Designing a nanobody against LolA

The target is the bacterial outer membrane lipoprotein carrier protein LolA: MCRSRIFAILIIFFSSNSYSALDIDNVFKLISENSVKTLGFIETHSETLFTKEVKVTGRVAFSENGSMSKYIETPSKSEVHIIGDTLSLIDNKGVKSVSLDNYPALSSGINAVRWILLGEKNKILNNYSINYSLKDDYWTINLKPIKKQELLQVLSISIKGKFGNIGLITLLKANGSSIRTTFISLKK

The starting nanobody, numbered sequentially along its chain, is: QVQLVESGGRLVQTGGSLRLSCAASGDTDSTFLMGWFRQAPGKEREFVAAISGRLGWPYYADSVAGRFTISRDNAKNTVALQMNSLKPEDTAIYYCAALSKGNPKKIRTYWGQGTQVTVSS

Modelled complex:
Amino acid sequence: MCRSRIFAILIIFFSSNSYSALDIDNVFKLISENSVKTLGFIETHSETLFTKEVKVTGRVAFSENGSMSKYIETPSKSEVHIIGDTLSLIDNKGVKSVSLDNYPALSSGINAVRWILLGEKNKILNNYSINYSLKDDYWTINLKPIKKQELLQVLSISIKGKFGNIGLITLLKANGSSIRTTFISLKK
Amino acid sequence: QVQLVESGGRLVQTGGSLRLSCAASGDTDSTFLMGWFRQAPGKEREFVAAISGRLGWPYYADSVAGRFTISRDNAKNTVALQMNSLKPEDTAIYYCAALSKGNPKKIRTYWGQGTQVTVSS
């Protein structure tokens, strides 16, 4: 006896456009794998009360241990070297060295960049609330300090990029001023 | 450790010229800045000139700009200070300095023993 059972296959059609999102953990990994480099920058310092903008341009070198060297070309030549928790400024007035522990606002901005470049997500989470978004391969990481002392000086740090490349950092200070840094690949 | 040895300090007349040299030895690969400071009797040590290790950018105190020229030879780990149009107020002990990555990941400043420059009227 032949048994013919035809099951009607109910095909529920879900969109086949499954989107493989680049998640934040993959972004940290990609950034850290590409972190030792030298980039050009254009940095704009803006004051809301006075509508003044100051542009600073130059080059920044990132080292594998989280050290950073910023070479300011305009408006005046200077350099900033950040090694561990020490910052040294060199200009025509001389050499000044400070501990970052004494400057919470400055330290907050430097450490956010350093920890992202090193892929140190736990240090970021211990110090910031994180909001992540992705649109058309362009990701955004928004950081807000969770410690009250830092929040009194820094409202947010926005970091934007594509894959392992940081393109833009915006630091918004509690007094309404901002620092916007655009990174530029140096030519071959 | 970085060791710095200065040379070239002596007595010169006003309007004269003098060249100081500083040789660096030891762990020089970690050095990112070399320069000169000076200290006159009864005064604080003051900045004179510095030069970046990576980009070779010179920096000059206003009091010496246009008269002094700093140069660096990375292959020899030396820095030189050419001092022209010397004035009596340039009389001081000149110290070579180097800023380096230290251990544990700090910026360390190293100083030479100093060389005396005396500018007579």

All structures and binding outcomes here come from computation rather than measurement.

Trial 1. Together, Trp57→Arg in CDR2 and Ile107→Leu in CDR3 are predicted to weaken binding greatly. The nanobody's Trp57 lies against the target's Tyr71, Ile72, Glu73 and Lys77. Arginine forms a salt bridge with Glu73 and hydrogen bonds to the target's backbone, but leaves Tyr71. Leu107 trades the target's Ser88 for His81. The new polar bonds may be poor compensation for a broad aromatic face, although either mutation could be responsible. The starting design remains the parent sequence.

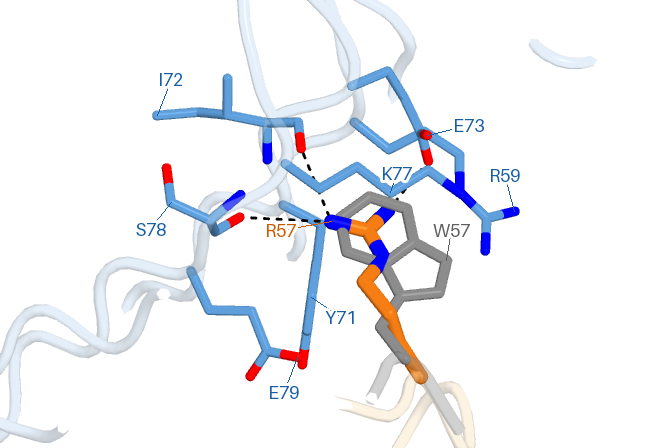
Trp57→Arg beside the target's Tyr71, Glu73 and Lys77, with the old side chain gray, the new one orange and target residues blue. Only one of the repeated predictions is pictured each time, with dashes for its possible hydrogen bonds; some don't hold up in repeat predictions, and the text doesn't count them.

Trial 2. Leu55→Asp and Tyr59→His in CDR2, with Ile107→Phe, are predicted to weaken binding. The nanobody's Tyr59 spans the target's Lys77, Ser78, Glu79, Ile90 and Asp91 and hydrogen bonds to Glu79. The smaller histidine keeps that bond but reaches neither Lys77 nor Asp91. Asp55 exchanges leucine's packing against the target's Arg59 for a backbone hydrogen bond, while Phe107 adds contact with the target's Leu87. Reduced packing in CDR2 is a plausible cause, and the mutations are dropped.

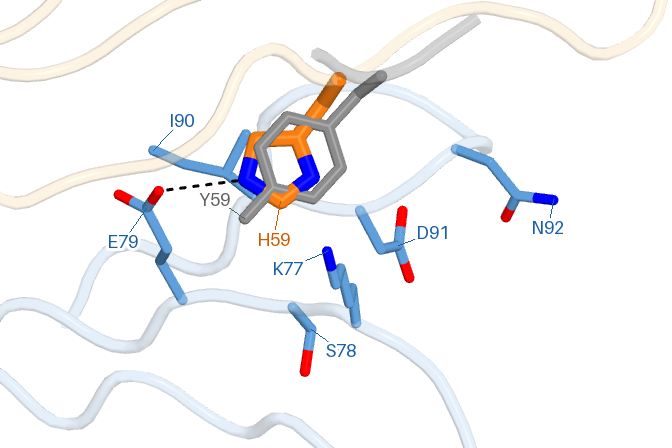
Tyr59→His among the target's Lys77, Glu79, Ile90 and Asp91.

Trial 3. The CDR3 pair Leu99→Tyr and Lys105→Asn is predicted to strengthen binding. Tyrosine meets the target's Val95, as leucine did, and may cover this hydrophobic side chain more fully. Asn105 loses lysine's backbone hydrogen bond to the target's Gly84 and only grazes that area, while the nanobody's Ile107 gains contact with the target's Leu87. The loop may sit better overall, but neither mutation can be credited alone. Both enter the parent sequence.

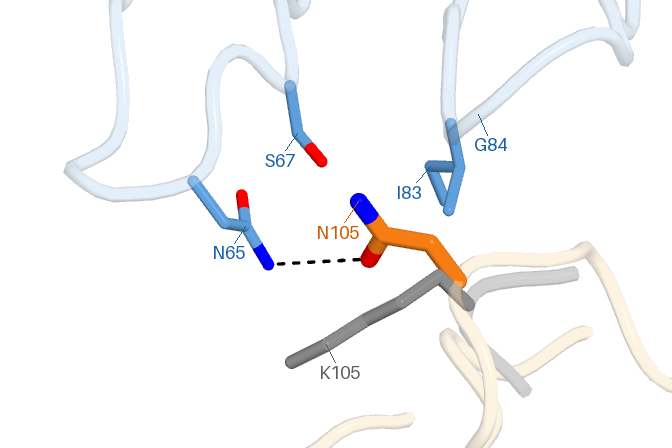
Lys105→Asn near the target's Asn65, Ser67, Ile83 and Gly84.

Trial 4. Asn103→Pro, Lys106→Arg and Thr109→Val, all in CDR3, are also predicted to strengthen binding. Lys106 only brushes the target's Ile83 and Thr86, whereas arginine settles against Thr86. Positions 103 and 109 make no lasting contact before or after. Proline restricts the backbone and valine favors extended conformations, so they might steady the loop, though the contacts cannot show this. All three are carried forward in the new parent sequence.

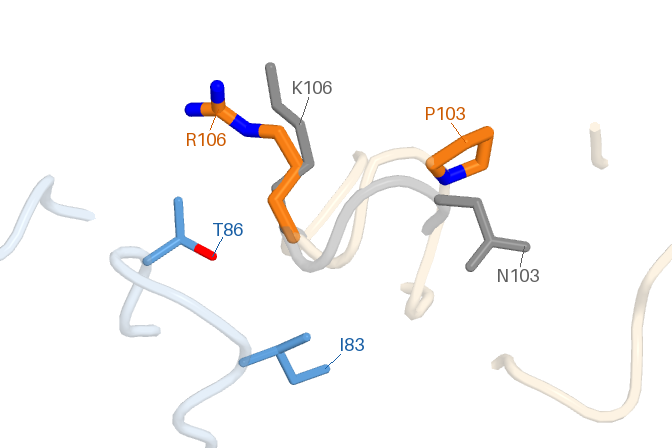
Lys106→Arg and Asn103→Pro, shown with the target's Ile83 and Thr86.

Trial 5. Combining Tyr59→Leu with Lys101→Ile in CDR3 is predicted to weaken binding sharply. The variant cannot be placed reliably on the target, so its contacts are unknown. In the parent sequence, Lys101 rests against the target's Ile83, and Tyr59 supplies both a ring and a hydrogen bond to the target's Glu79. Leucine's side chain offers neither, which may contribute. The parent sequence stands.

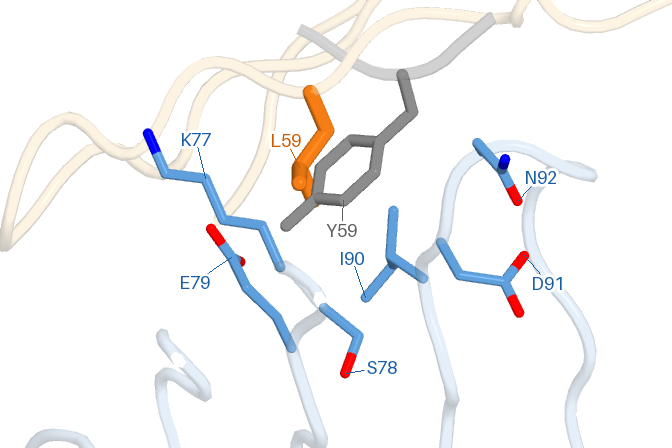
Tyr59→Leu with the target's Lys77, Glu79 and Ile90.

Trial 6. Trp57→Tyr with Asn105→Gln is predicted to weaken binding. Tyr57 keeps the target's Tyr71, Glu73 and Lys77 and adds hydrogen bonds, including to Arg59 and Glu73, but leaves Ile72. Gln105 stays peripheral. Elsewhere, the nanobody's Arg54, Tyr60 and Arg106 lose their respective contacts with the target's Tyr71, Asn92 and Thr86. As in trial 1, extra polar bonds do not appear to replace tryptophan's larger surface. Neither mutation is kept.

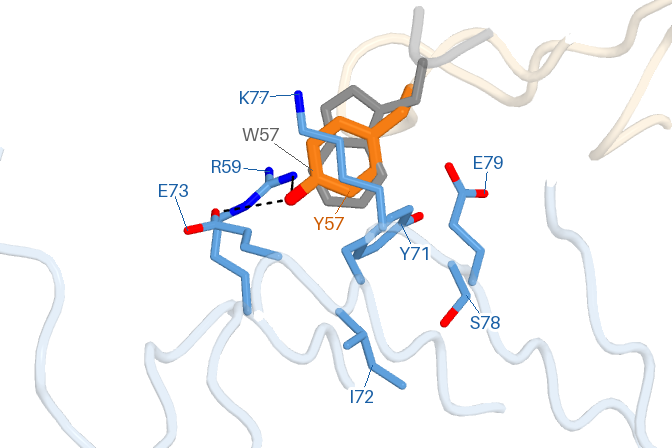
Trp57→Tyr beside the target's Arg59, Tyr71, Ile72 and Glu73.

Trial 7. With Arg54→Tyr and Leu55→Phe in CDR2, predicted binding is essentially unchanged. Tyr54 still lies against the target's Tyr71 but lacks arginine's hydrogen bond to Thr38. Phe55 covers the target's Arg59 and Tyr71, just as leucine does. This patch seems to accept aromatic rings that preserve the packing, although opposing effects could be cancelling. The parent sequence is retained.

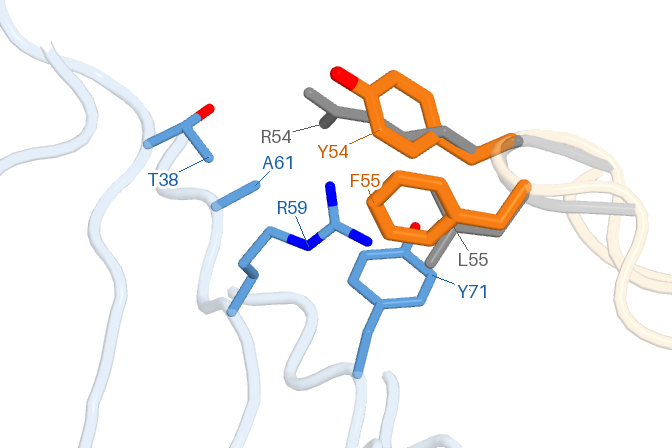
Arg54→Tyr and Leu55→Phe near the target's Thr38, Arg59 and Tyr71.

Trial 8. Leu55→Arg plus Tyr59→Leu is predicted to weaken binding substantially. Leu59 touches only the target's Lys77 and Ile90, giving up Ser78, Asp91 and the hydrogen bond to Glu79. Arg55 hydrogen bonds to the target's Thr38 but brings a positive charge near the target's Arg59. The nanobody's Tyr60 also loses its backbone bond to the target's Asn92. Leu59 is shared with trial 5, making it a likely contributor. The variant is discarded.

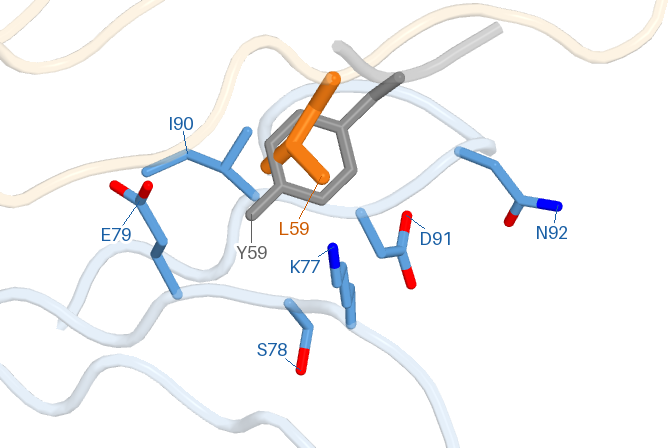
Tyr59→Leu among the target's Lys77, Ser78, Glu79, Ile90 and Asp91.

Trial 9. Phe32→Leu in CDR1, Trp57→Met and Tyr59→Arg are jointly predicted to weaken binding severely. No dependable pose emerges. In the parent sequence, Phe32 covers the target's His81 and Ile83, while Trp57 and Tyr59 cover much of the stretch from its Tyr71 to Glu79. Replacing these rings with more flexible side chains probably removes too much shaped surface, but their shares cannot be separated. Nothing is carried forward.

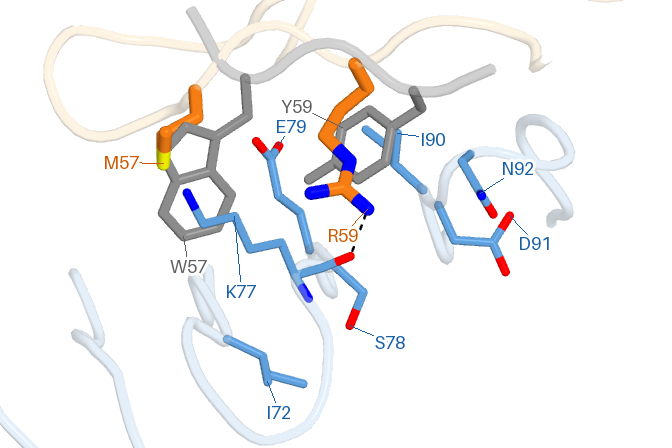
Trp57→Met and Tyr59→Arg with the target's Ile72, Lys77, Glu79 and Ile90.

Trial 10. Phe32→His, Leu55→Tyr and Tyr99→Lys are predicted to weaken binding greatly. Again the variant's position is too uncertain to assign contacts. Histidine is more polar than the phenylalanine that meets the target's Ile83, and lysine puts a charge where tyrosine meets the target's Val95. Either could be costly at a hydrophobic contact, and the effect of Tyr55 is unresolved. The parent sequence stays.

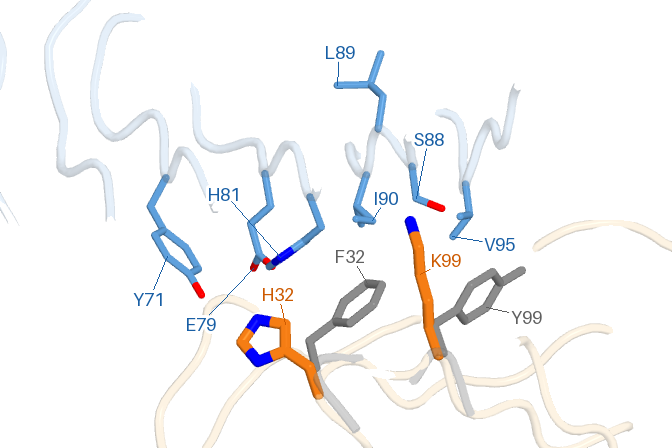
Phe32→His and Tyr99→Lys, overlaid on the parent sequence's pose, with the target's His81, Ile90 and Val95.

Trial 11. The combination of Phe32→Gly, Tyr59→His and Arg106→Leu is predicted to weaken binding by a wide margin. Glycine has no side chain to cover the target's His81 and Ile83, and Leu106 does not hold the target's Thr86. His59 again keeps the bond to the target's Glu79 while losing Lys77 and Asp91. The nanobody's Ile107 also leaves the target's His81, suggesting that Phe32 supports neighboring contacts. These mutations are dropped.

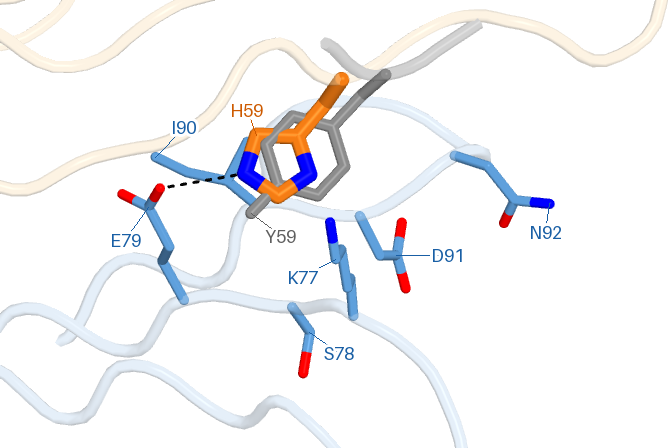
Tyr59→His near the target's Ser78, Glu79 and Ile90.

Trial 12. Phe32→Ser, Lys101→Met and Asn105→Trp are predicted to weaken binding sharply. Ser32 makes no lasting contact. Met101 reaches the target's His81 as well as Ile83, and Trp105 meets the target's Asn65. However, the nanobody's Arg106 leaves the target's Thr86, and Ile107 loses both the target's His81 and a backbone bond to Thr86. The added CDR3 contacts apparently cannot offset these losses and the missing ring. The parent sequence is unchanged.

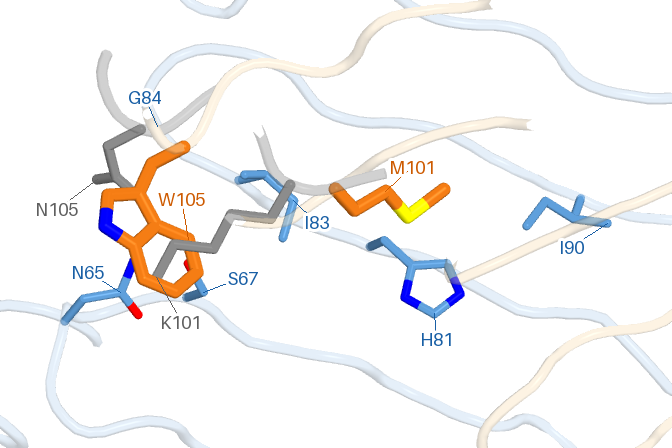
Lys101→Met and Asn105→Trp near the target's Asn65, His81 and Ile83.

Trial 13. Phe32→His with Asn105→Ser is predicted to weaken binding greatly. His32 keeps the target's His81 and Ile83 and adds a hydrogen bond to Ser88, while Ser105 merely skims the target's Asp85. Yet the nanobody's Arg54, Arg106 and Ile107 lose the target's Tyr71, Thr86 and His81, respectively. Taken with the other replacements of Phe32, this suggests a need for a ring that is also nonpolar, though Ser105 may contribute. Neither mutation is adopted.

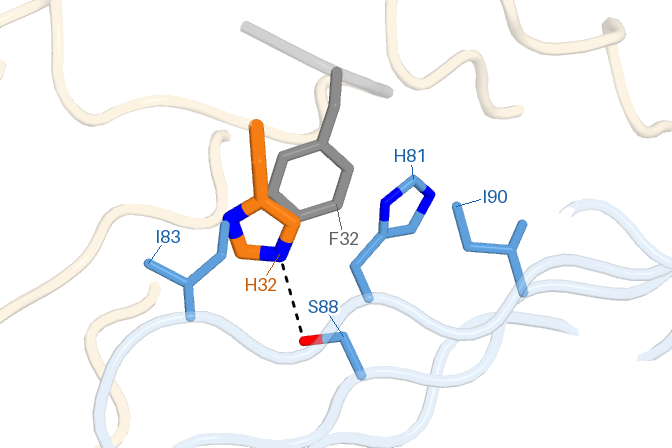
Phe32→His beside the target's His81, Ile83 and Ser88.

Trial 14. Leu33→Phe in CDR1, Ser52→Lys in CDR2 and Tyr99→Arg are predicted to weaken binding severely. The variant has no trustworthy placement. In the parent sequence, Leu33 meets the target's Ile90 and Ser52 hydrogen bonds to its Glu79. Larger residues may crowd these sites, even though lysine complements glutamate in charge. Arg99, like Lys99 earlier, would bring a charge toward the target's Val95. The variant is set aside.

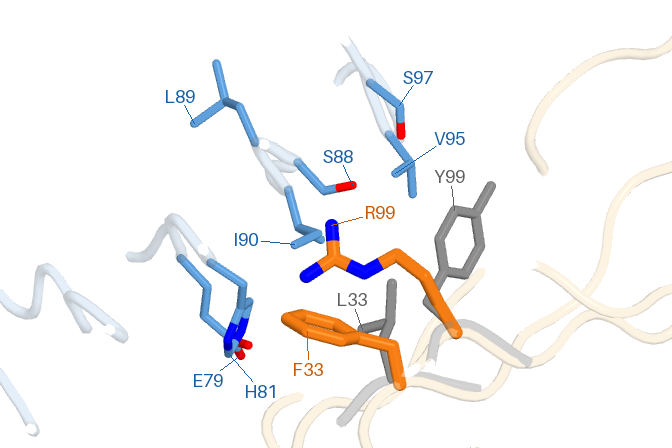
Leu33→Phe and Tyr99→Arg, overlaid on the parent sequence's pose, with the target's His81, Ile90 and Val95.

Trial 15. Leu33→Ile, Arg54→Gly and Tyr99→Trp are predicted to weaken binding. Ile33 keeps the target's Ile90 and adds His81 and Val95, and Trp99 still meets Val95. Gly54, however, loses the bond to the target's Thr38 and most of the contact with Tyr71. The nanobody's Arg106 and Ile107 also lose contacts, perhaps because the bulkier tryptophan shifts CDR3. These losses seem to outweigh the gains, and the parent sequence remains.

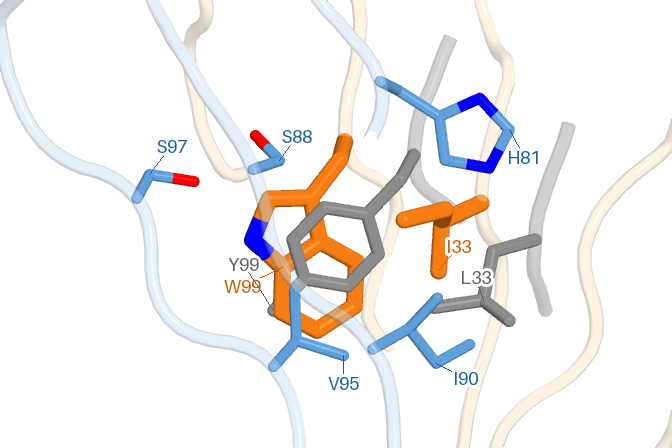
Leu33→Ile and Tyr99→Trp near the target's His81, Ile90 and Val95.

Trial 16. Leu33→Ile, Leu55→Tyr and Tyr59→His are predicted to weaken binding. Ile33 again adds the target's Val95, while Tyr55 swaps packing against the target's Arg59 for a backbone bond. His59 retains the target's Glu79 and Asp91 but misses Lys77, and the nanobody's Tyr60 loses its bond to the target's Asn92. Every His59 variant lacks the Lys77 contact, hinting that tyrosine's reach matters. The mutations are not kept.

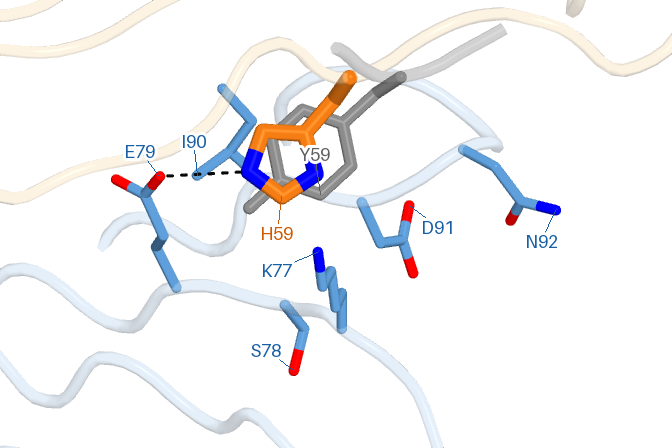
Tyr59→His among the target's Lys77, Glu79, Ile90 and Asp91.

The best design overall comes from trial 4 and carries Leu99→Tyr, Asn103→Pro, Lys105→Asn, Lys106→Arg and Thr109→Val. It has a confidently modelled interface and is predicted to bind much more strongly than the starting nanobody.

Its sequence is: QVQLVESGGRLVQTGGSLRLSCAASGDTDSTFLMGWFRQAPGKEREFVAAISGRLGWPYYADSVAGRFTISRDNAKNTVALQMNSLKPEDTAIYYCAAYSKGPPNRIRVYWGQGTQVTVSS

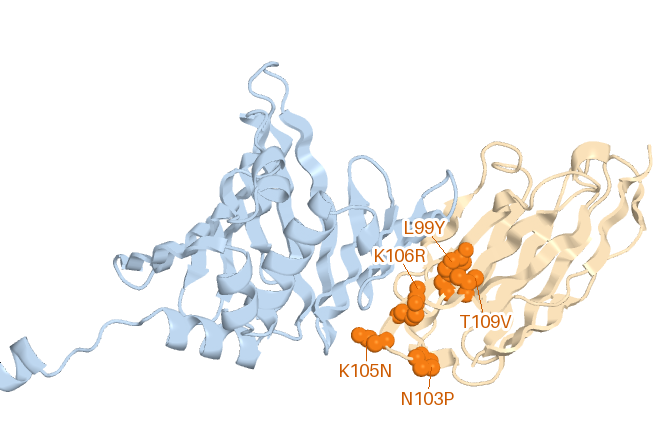
The final complex, with the target pale blue, the nanobody pale orange and side chains that differ from the start as orange spheres.

The predictions favor broad aromatic and hydrophobic coverage of LolA's strands, although no mutation is tested alone. Three nanobody rings appear to carry the interface: nonpolar Phe32 over the target's His81 and Ile83, large Trp57 across its Tyr71, Ile72, Glu73 and Lys77, and Tyr59 reaching from its Lys77 to Ile90. The target's Glu79 takes hydrogen bonds from Tyr59 and the small Ser52. Nanobody positions 54 and 55 seem more tolerant, provided their side chains still cover the target's Tyr71 and Arg59.

Elsewhere, the predictions favor Leu33 against the target's Ile90, Tyr99 against its Val95, Arg106 against its Thr86, and Ile107 along its Ile83 and Thr86 to Ser88. All the predicted gains come from CDR3, in variants that leave the three rings intact. The predictions argue against shrinking those rings, placing charge beside the target's Val95, enlarging the nanobody's Ser52, or trading packed surface for extra polar bonds.